Biochemist: The target is large ribosomal subunit protein uL23 from a Chloroflexota bacterium: MSRSAAEVILGPVISEKSYAQSQLRKYTFRVAPDASKPEIARAIEEHYEAQGVKVESVNTLHVRGKDKRLGMRGAPGRTKNWKKAVVTLAEGQNLPDLFGSL

The starting binder is a nanobody: QVQLQESGGGLVQAGGSLRLSCAASGRDLSDYIFGWFRQAPGTEREFVAAIFWSSGRTYYADSVKGRFTISIDKAKNTVYLQMNSLKPEDTAVYYCAAARDGYVSPRNRYWGQGTQVTVSS

In silico complex, binder last:
Amino acid sequence: MSRSAAEVILGPVISEKSYAQSQLRKYTFRVAPDASKPEIARAIEEHYEAQGVKVESVNTLHVRGKDKRLGMRGAPGRTKNWKKAVVTLAEGQNLPDLFGSL
Amino acid sequence: QVQLQESGGGLVQAGGSLRLSCAASGRDLSDYIFGWFRQAPGTEREFVAAIFWSSGRTYYADSVKGRFTISIDKAKNTVYLQMNSLKPEDTAVYYCAAARDGYVSPRNRYWGQGTQVTVSS
């Protein structure tokens, strides 16, 4: 059972590091925690079909939740763990400006 | 959460200058990226400039490079857009936006209500 690209690619990760990596055709996304590299690649190509992108590689990593005080009173807690994917596009391909998807 | 209020829009002649302000309120502003976007009638909203609050690093759309400068006054929690050498093509509603550095979702991105900039020839 396949799922939609929107269920796999949850949203962009926009930071100084991810923006710098975009200059090297590397784009960073939060993805479904159970998504495989082939599934992520297909989802990106489907999501950006209008741009005709081809994924060269996908690297994933687990991002550990942070210890934080949550809520108004700052009760102890931890933010959720999540999965990050760095997707490298084939040479000569780029995605639209990261801020444009705001 | 973050609240944004733009000001400083108005009518200006081509070649003139205008400075937009975006007053930000909220907690942990240092975790946010701030930006300016604009939308002219009948067009899609387009990116103008962005600044990372904590580092001060800036980014610009090609159409405004060399003419516009984004900056932050951290003491006033205010983001500025200095617009010089204005052209009629710069006419639009300008929006301030903020998004949490990292994963961007509807719950961690915010928009102001916009301020009109009109450049007459």
């Amino acid at each position: 059972m396949s799922r939609s690209a929107a269920e796999v690619i949850l949203g962009p990760v926009i930071s100084e590091k991810s923006y710098a990596q975009s200059q090297l055709r590397k784009y960073t996304f939060r993805v479904a925690p159970d998504a495989s590299k082939p599934e992520i690649a297909r989802a990106i190509e489907e999501h950006y079909e209008a741009q005709g992108v081809k994924v060269e590689s996908v690297n994933t990593l687990h991002v550990r939740g942070k210890d934080k005080r949550l809520g108004m009173r700052g009760a102890p807690g931890r933010t959720k763990n999540w999965k990050k994917a760095v997707v490298t596009l084939a040479e000569g391909q780029n995605l639209p400006d990261l801020f444009g998807s705001l | 959460q973050v609240q944004l209020q733009e000001s400083g829009g108005g009518l200006v002649q081509a070649g003139g200058s205008l400075r937009l302000s975006c007053a930000a309120s909220g907690r942990d502003l240092s975790d946010y990226i701030f930006g300016w976007f604009r939308q002219a009638p009948g067009t899609e909203r387009e990116f103008v400039a962005a600044i990372f609050w904590s580092s001060g690093r800036t980014y610009y759309a090609d159409s405004v490079k060399g003419r516009f400068t984004i900056s932050i006054d951290k003491a006033k929690n205010t983001v500025y857009l200095q617009m010089n050498s204005l052209k009629p093509e710069d006419t639009a509603v300008y929006y301030c936006a903020a998004a949490r550095d990292g994963y961007v979702s509807p719950r961690n991105r915010y928009w102001g209500q916009g301020t009109q900039v009109t450049v007459s020839s």

Structural biologist: All structures and outcomes here are model predictions, untested by experiment.

Biochemist: Numbering each chain sequentially, what does p.Arg109Val in the nanobody's CDR3 do?

Structural biologist: It is predicted to be harmless, with no clear gain, so the starting design remains the current lead. Arginine hydrogen-bonds to the backbone of target Ser101 and Leu102, whereas valine keeps only the packing on Leu102. Those bonds seem dispensable.

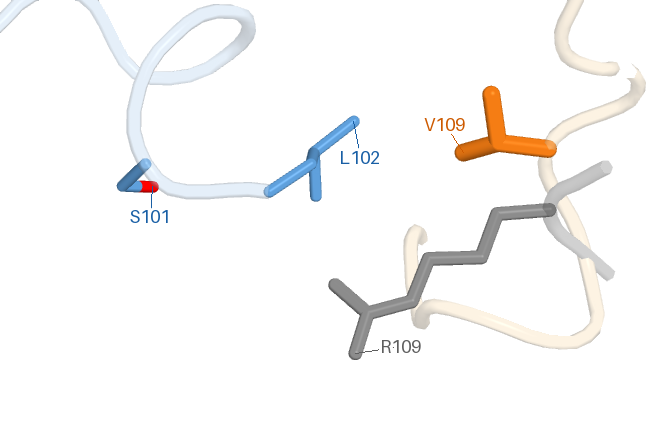
p.Arg109Val beside target Ser101 and Leu102, with the old side chain gray, the new one orange and target residues blue. Only one of the repeated predictions is pictured each time, with dashes for its possible hydrogen bonds; only those that persist from model to model count as bonds in the text.

Biochemist: What about p.Phe52Asp in CDR2?

Structural biologist: Predicted affinity is far lower. The phenylalanine rests against target Ser15, Glu16 and Phe99, and the candidate has no reliable pose. Aspartate probably sacrifices that broad packing surface while bringing a negative charge near Glu16.

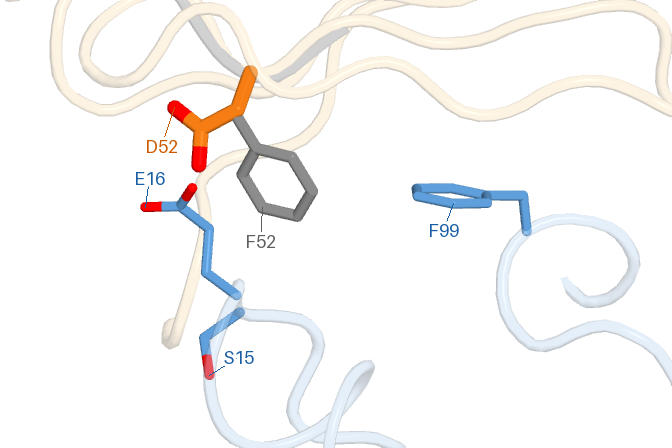
p.Phe52Asp overlaid on the lead's pose, with target Ser15, Glu16 and Phe99.

Biochemist: And p.Ile33Phe/p.Gly102Leu, in CDR1 and CDR3?

Structural biologist: The pair scores below the current lead. Binder Ile33 packs against target Ile14 and Phe99, while Gly102 forms a backbone hydrogen bond with Ile14. Both replacements add bulk, but the placement is uncertain and neither can be singled out.

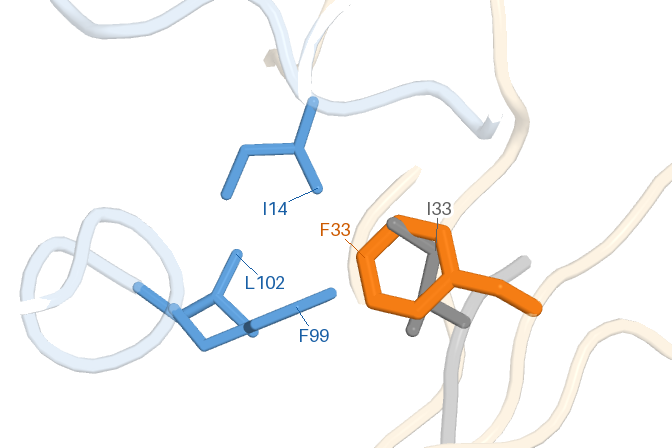
p.Ile33Phe with target Ile14, Phe99 and Leu102.

Biochemist: How does p.Gly102Met fare alone?

Structural biologist: It is predicted to impair binding, and the model cannot place it confidently. Glycine may be what lets the loop approach target Ile14 for backbone pairing, since any side chain needs room and restricts backbone angles.

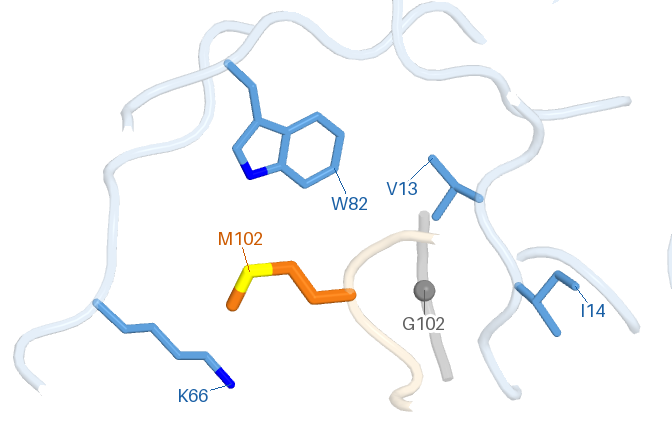
p.Gly102Met with target Val13, Ile14, Lys66 and Trp82.

Biochemist: What happens with p.Phe52Leu/p.Val104Glu?

Structural biologist: The calculation disfavors it and offers no dependable pose. In CDR3, Val104 pairs with the backbone of target Pro12 and packs on Ile14, a nonpolar setting likely to suit glutamate poorly. Losing the binder's Phe52 ring could also contribute.

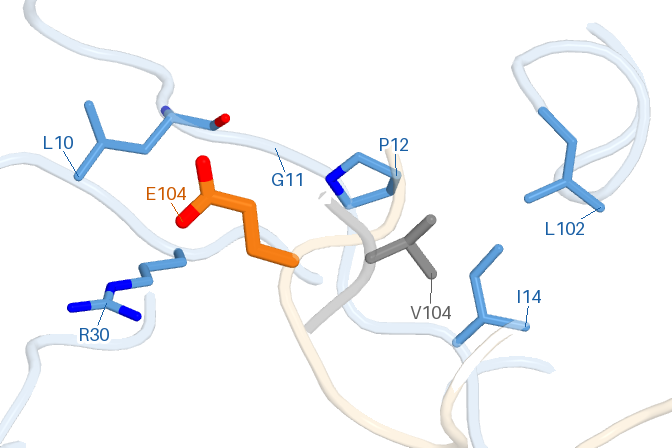
p.Val104Glu overlaid on the lead's pose, with target Pro12, Ile14 and neighbors.

Biochemist: And p.Tyr59Gly in CDR2?

Structural biologist: That is predicted to be helpful, and it becomes the current lead. Tyrosine packs on target Tyr19, which glycine only grazes. The binder shifts, bringing its Arg57 against Tyr19 and Phe47 against target Gly100, while its Phe37 leaves target Phe99. The benefit may come from this repositioning.

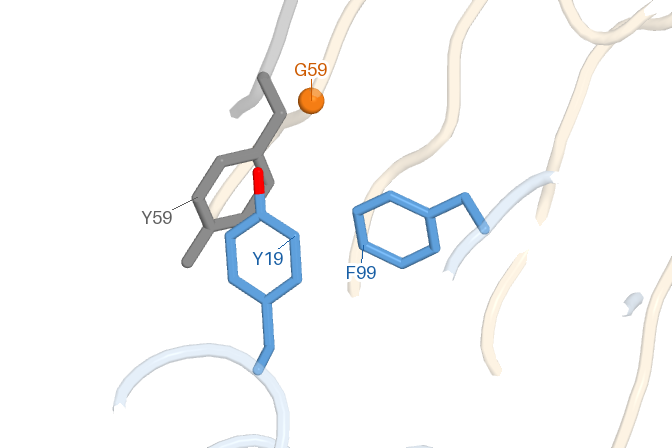
p.Tyr59Gly with target Tyr19 and Phe99.

Biochemist: What does p.Tyr103Pro/p.Val104Ile do in CDR3?

Structural biologist: It scores above the current lead and replaces it. Tyr103 hydrogen-bonds to the backbone of target Leu10 and packs on Gly11 and Arg30; proline instead lies against Arg30 and Trp82. Binder Ile104 preserves the backbone bond to Pro12 and now packs on it too. A stiffer loop and fuller nonpolar contact could each help.

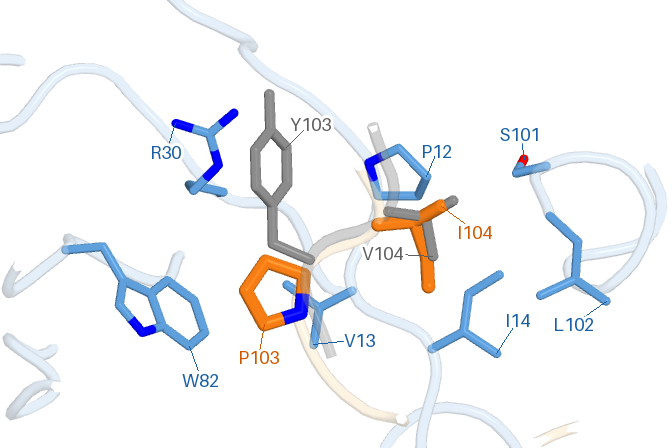
p.Tyr103Pro/p.Val104Ile with target Pro12, Ile14, Arg30, Trp82 and neighbors.

Biochemist: How about p.Asp101Asn/p.Pro103Ser/p.Ile104Leu/p.Arg109His?

Structural biologist: This candidate is predicted to be very harmful, and its pose is unresolved. The replaced CDR3 residues contact target Ser15, Arg30, Trp82, Pro12, Ile14 and Leu102. Losing proline's rigidity or isoleucine's shape might matter, but the effects cannot be separated.

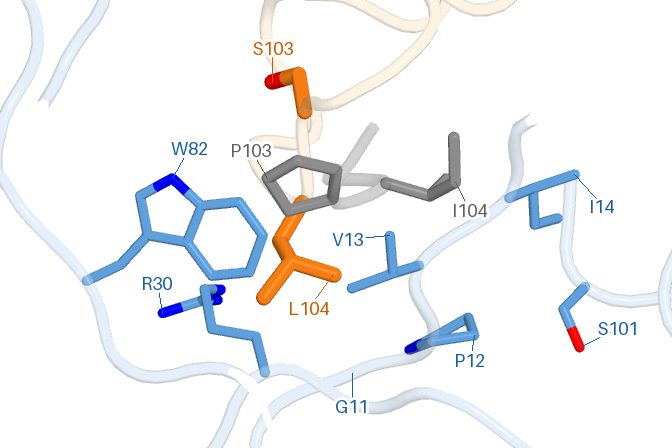
p.Pro103Ser/p.Ile104Leu overlaid on the lead's pose, with target Pro12, Ile14, Arg30, Trp82 and neighbors.

Biochemist: And p.Asp101Leu by itself?

Structural biologist: Predicted affinity is essentially unchanged, so it is not kept. Aspartate touches target Ser15, while leucine turns to Ile14. The pose shifts, and binder Phe37 trades target Leu102 for Phe99. Gains and losses appear to cancel.

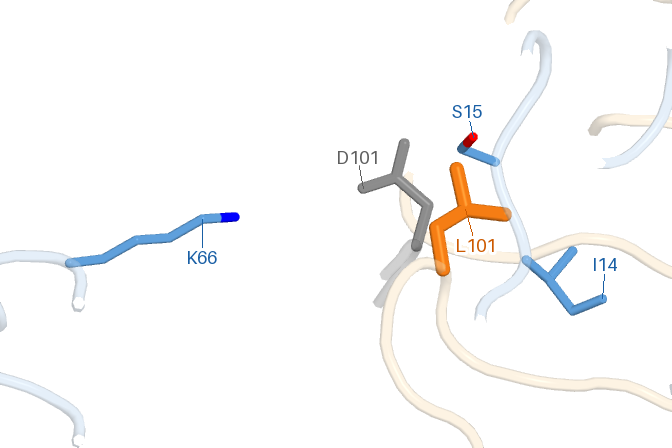
p.Asp101Leu with target Ile14, Ser15 and Lys66.

Biochemist: What comes of p.Ser55Lys/p.Ile104Trp?

Structural biologist: It scores far below the current lead, with no trustworthy pose. In CDR2, Ser55 hydrogen-bonds to target Glu16, and lysine may be too long to substitute despite its complementary charge. Tryptophan could equally overcrowd the space by target Pro12, Ile14 and Leu102.

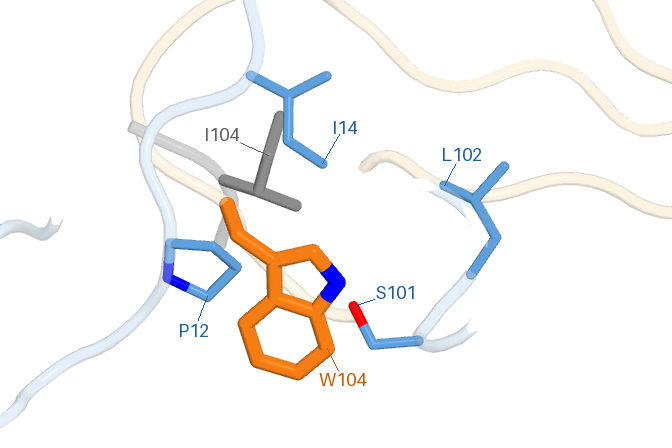
p.Ile104Trp with target Pro12, Ile14, Ser101 and Leu102.

Biochemist: And p.Ile33Leu/p.Gly59Tyr/p.Asp101Leu/p.Arg109Val?

Structural biologist: Together they are predicted to improve binding, and all carry forward. In a shifted pose, binder Leu33 keeps target Ile14 and Phe99 and trades Leu102 for Tyr19. The restored Tyr59 packs on target Tyr19, Ala20 and Gln23. Binder Leu101 moves onto Ile14, and Val109 gives up arginine's hold on Leu102. Those two replacements were neutral alone and removing Tyr59 helped earlier, so context seems to matter.

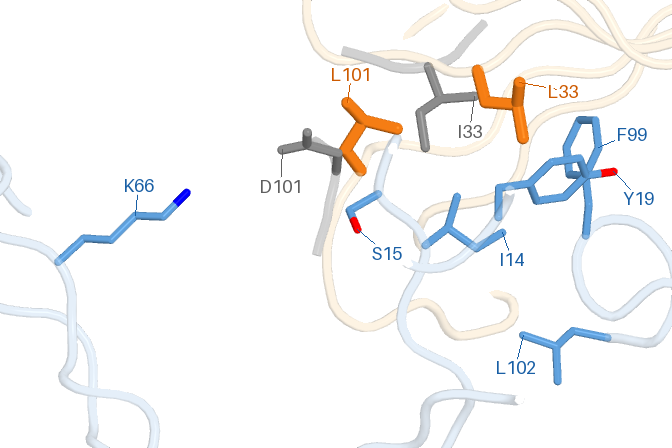
p.Ile33Leu/p.Asp101Leu with target Ile14, Ser15, Tyr19, Phe99 and neighbors.

Biochemist: What about p.Leu33Tyr/p.Phe52Tyr/p.Tyr59His/p.Ala99Ser?

Structural biologist: The calculation strongly disfavors it and settles on no pose. In the current lead, binder Leu33, Phe52 and Tyr59 all pack on target Tyr19, and binder Ala99 touches target Phe99. Adding polar groups throughout may spoil this packing, though no single cause is isolated.

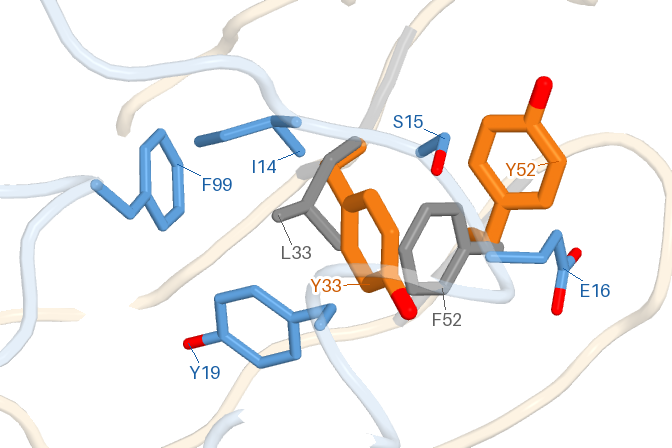
p.Leu33Tyr/p.Phe52Tyr overlaid on the lead's pose, with target Ile14, Ser15, Glu16, Tyr19 and Phe99.

Biochemist: How does p.Phe52Val/p.Gly102Arg compare?

Structural biologist: Its predicted affinity is much lower, and its placement is unclear. Valine probably cannot span target Ser15, Glu16 and Tyr19 as the ring does, and arginine may obstruct the backbone pairing with Ile14. Either could be responsible.

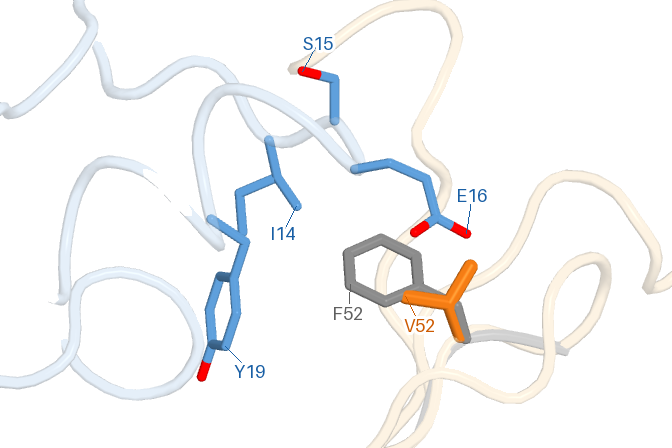
p.Phe52Val overlaid on the lead's pose, with target Ile14, Ser15, Glu16 and Tyr19.

Biochemist: And p.Phe52Asn?

Structural biologist: It is predicted to impair binding severely, again without a reliable pose. Asparagine is uncharged, so repulsion from target Glu16 is unlikely to be the whole explanation for aspartate's result. Losing the large nonpolar ring fits both.

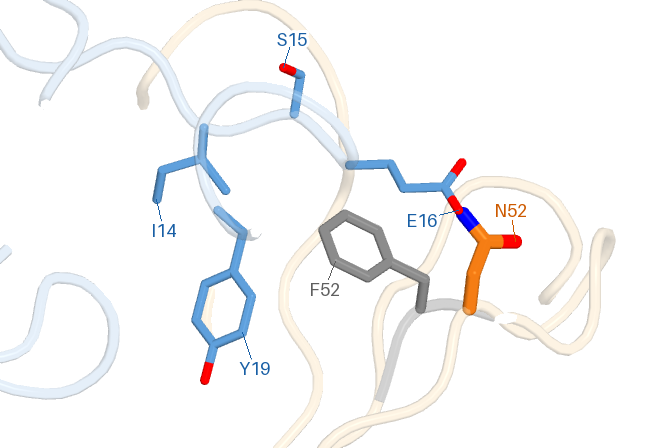
p.Phe52Asn with target Ile14, Ser15, Glu16 and Tyr19.

Biochemist: What does p.Leu33Gln/p.Ile104Val give?

Structural biologist: It scores well below the current lead. Glutamine keeps leucine's partners and adds a hydrogen bond to target Tyr19, while valine retains isoleucine's contacts. Some packing disappears elsewhere, including binder Tyr59 on target Gln23, but the contacts do not readily explain so large a drop.

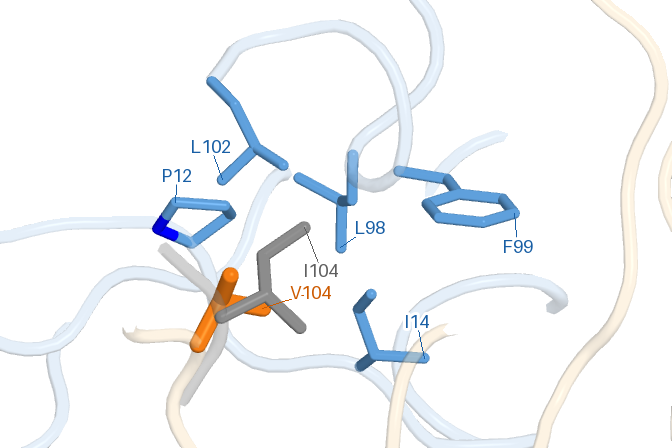
p.Ile104Val with target Pro12, Ile14, Leu98, Phe99 and Leu102.

Biochemist: And p.Arg57Phe/p.Ala97Gly, in CDR2 and CDR3?

Structural biologist: The pair is predicted to be harmless but no better, so the current lead stays. Phenylalanine packs on target Glu16, which arginine only brushes, while glycine loses most of alanine's contact with target Phe99. These changes may offset each other.

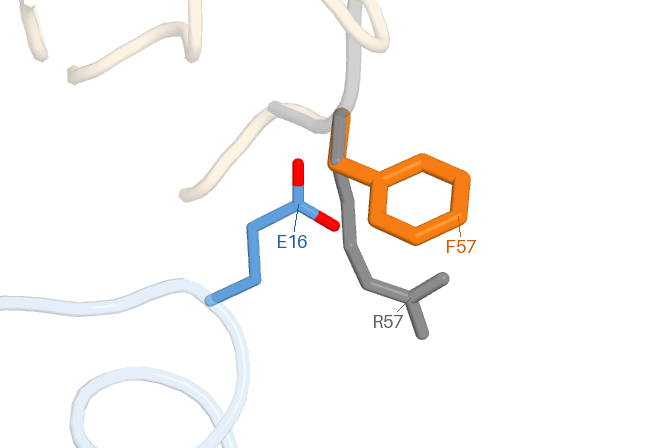
p.Arg57Phe with target Glu16.

Biochemist: What happens with p.Leu33Arg/p.Thr58Ala?

Structural biologist: It is favored by the calculation and becomes the current lead. Arginine still packs on target Ile14, but exchanges leucine's packing on Tyr19 and Phe99 for hydrogen bonds to the backbone of Phe99 and Ser101. Its long, positive side chain plausibly suits exposed carbonyls there. Binder position 58 goes from no steady contact to skimming Tyr19. The pose shifts and binder Ser55 gains a backbone bond to target Glu16, so arginine cannot take sole credit.

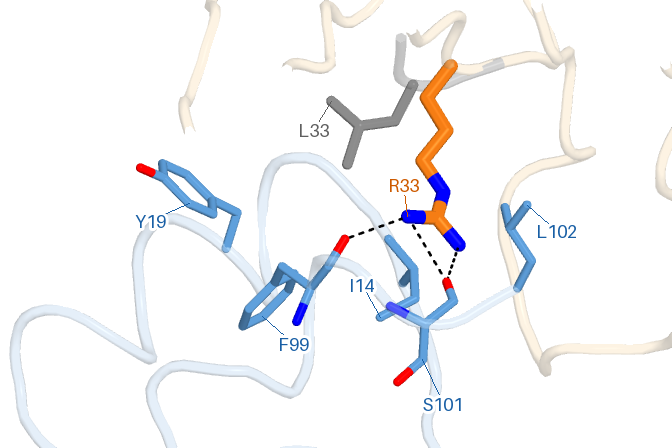
p.Leu33Arg with target Ile14, Tyr19, Phe99, Ser101 and Leu102.

Biochemist: How about p.Arg33Gly/p.Tyr59Met?

Structural biologist: Predicted affinity falls sharply. Glycine loses all of arginine's contacts. Methionine still packs on target Tyr19 and Phe99 but lacks tyrosine's hydrogen bond to the Phe99 backbone. Together the results suggest that anchoring this backbone matters.

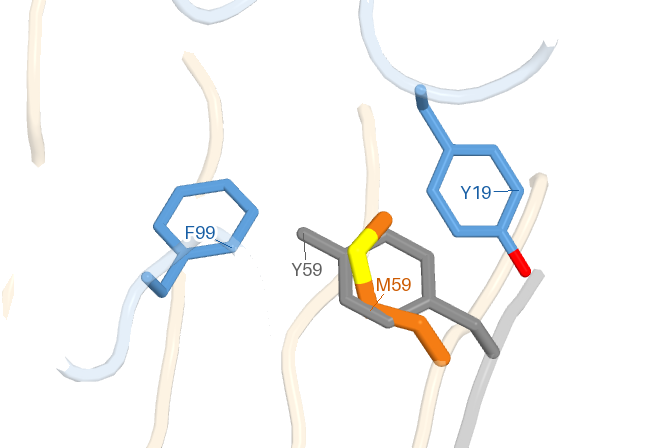
p.Tyr59Met with target Tyr19 and Phe99.

Biochemist: And p.Ala97Thr/p.Arg107Asn in CDR3?

Structural biologist: The candidate is predicted to be markedly harmful. Ala97 only grazes target Leu102, and Arg107 and both replacements make no steady contact. Yet the pose shifts, and binder Arg33 swaps its bonds to the Phe99 and Ser101 backbone for target Tyr19. The effect is probably indirect, perhaps through loop shape.

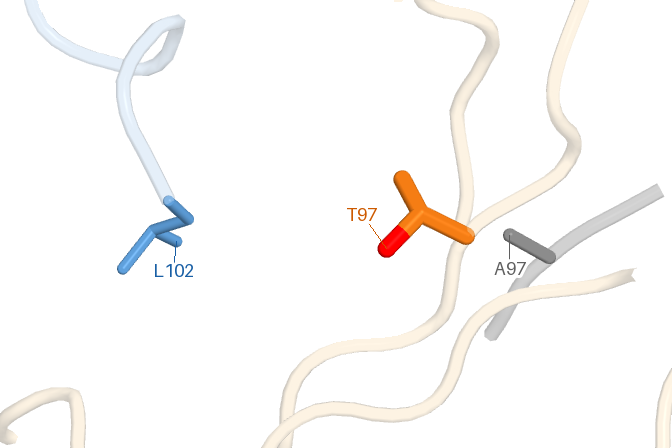
p.Ala97Thr with target Leu102.

Biochemist: Which design is best overall?

Structural biologist: The one carrying p.Ile33Arg/p.Thr58Ala/p.Asp101Leu/p.Tyr103Pro/p.Val104Ile/p.Arg109Val relative to the start. It scores far above the starting design, and its interface is predicted with confidence.

Its sequence is: QVQLQESGGGLVQAGGSLRLSCAASGRDLSDYRFGWFRQAPGTEREFVAAIFWSSGRAYYADSVKGRFTISIDKAKNTVYLQMNSLKPEDTAVYYCAAARLGPISPRNVYWGQGTQVTVSS

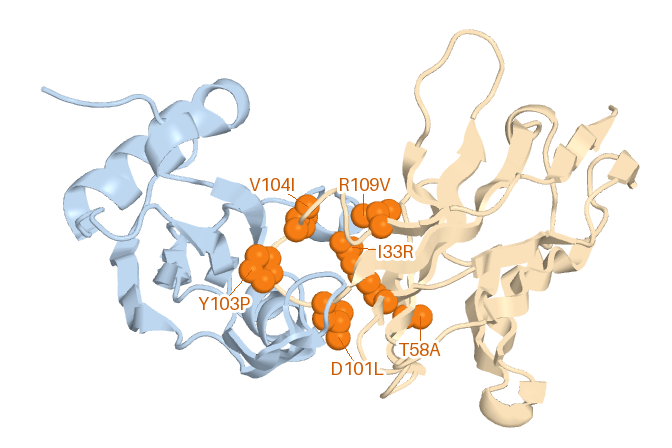
The whole final complex, with the target pale blue, the binder pale orange and side chains that differ from the start as orange spheres.

Biochemist: So what does this target want from a binder?

Structural biologist: The predictions favor a CDR3 that pairs backbone to backbone with target Pro12 and Ile14. That means glycine at binder position 102 and a medium, branched nonpolar residue such as isoleucine at 104, with Pro103 between them resting on target Val13, Arg30 and Trp82.

Around target Glu16 and Tyr19, they favor phenylalanine at binder position 52, a small hydrogen-bonding serine at 55 and, in the final pose, tyrosine at 59. Binder Arg33 and Tyr59 supply hydrogen bonds to the backbone around target Phe99, while nonpolar Phe37, Val109 and Trp111 gather against target Leu102. Binder positions 101 and 109 tolerate either the original charged residue or a nonpolar one.

The clearest things the predictions advise against are small polar residues at binder position 52 and added bulk at 102. Charge or a large ring at 104 also looks unfavorable, though that evidence comes only from combined replacements. Even positions with little target contact deserve caution, because changing them can shift the modelled pose.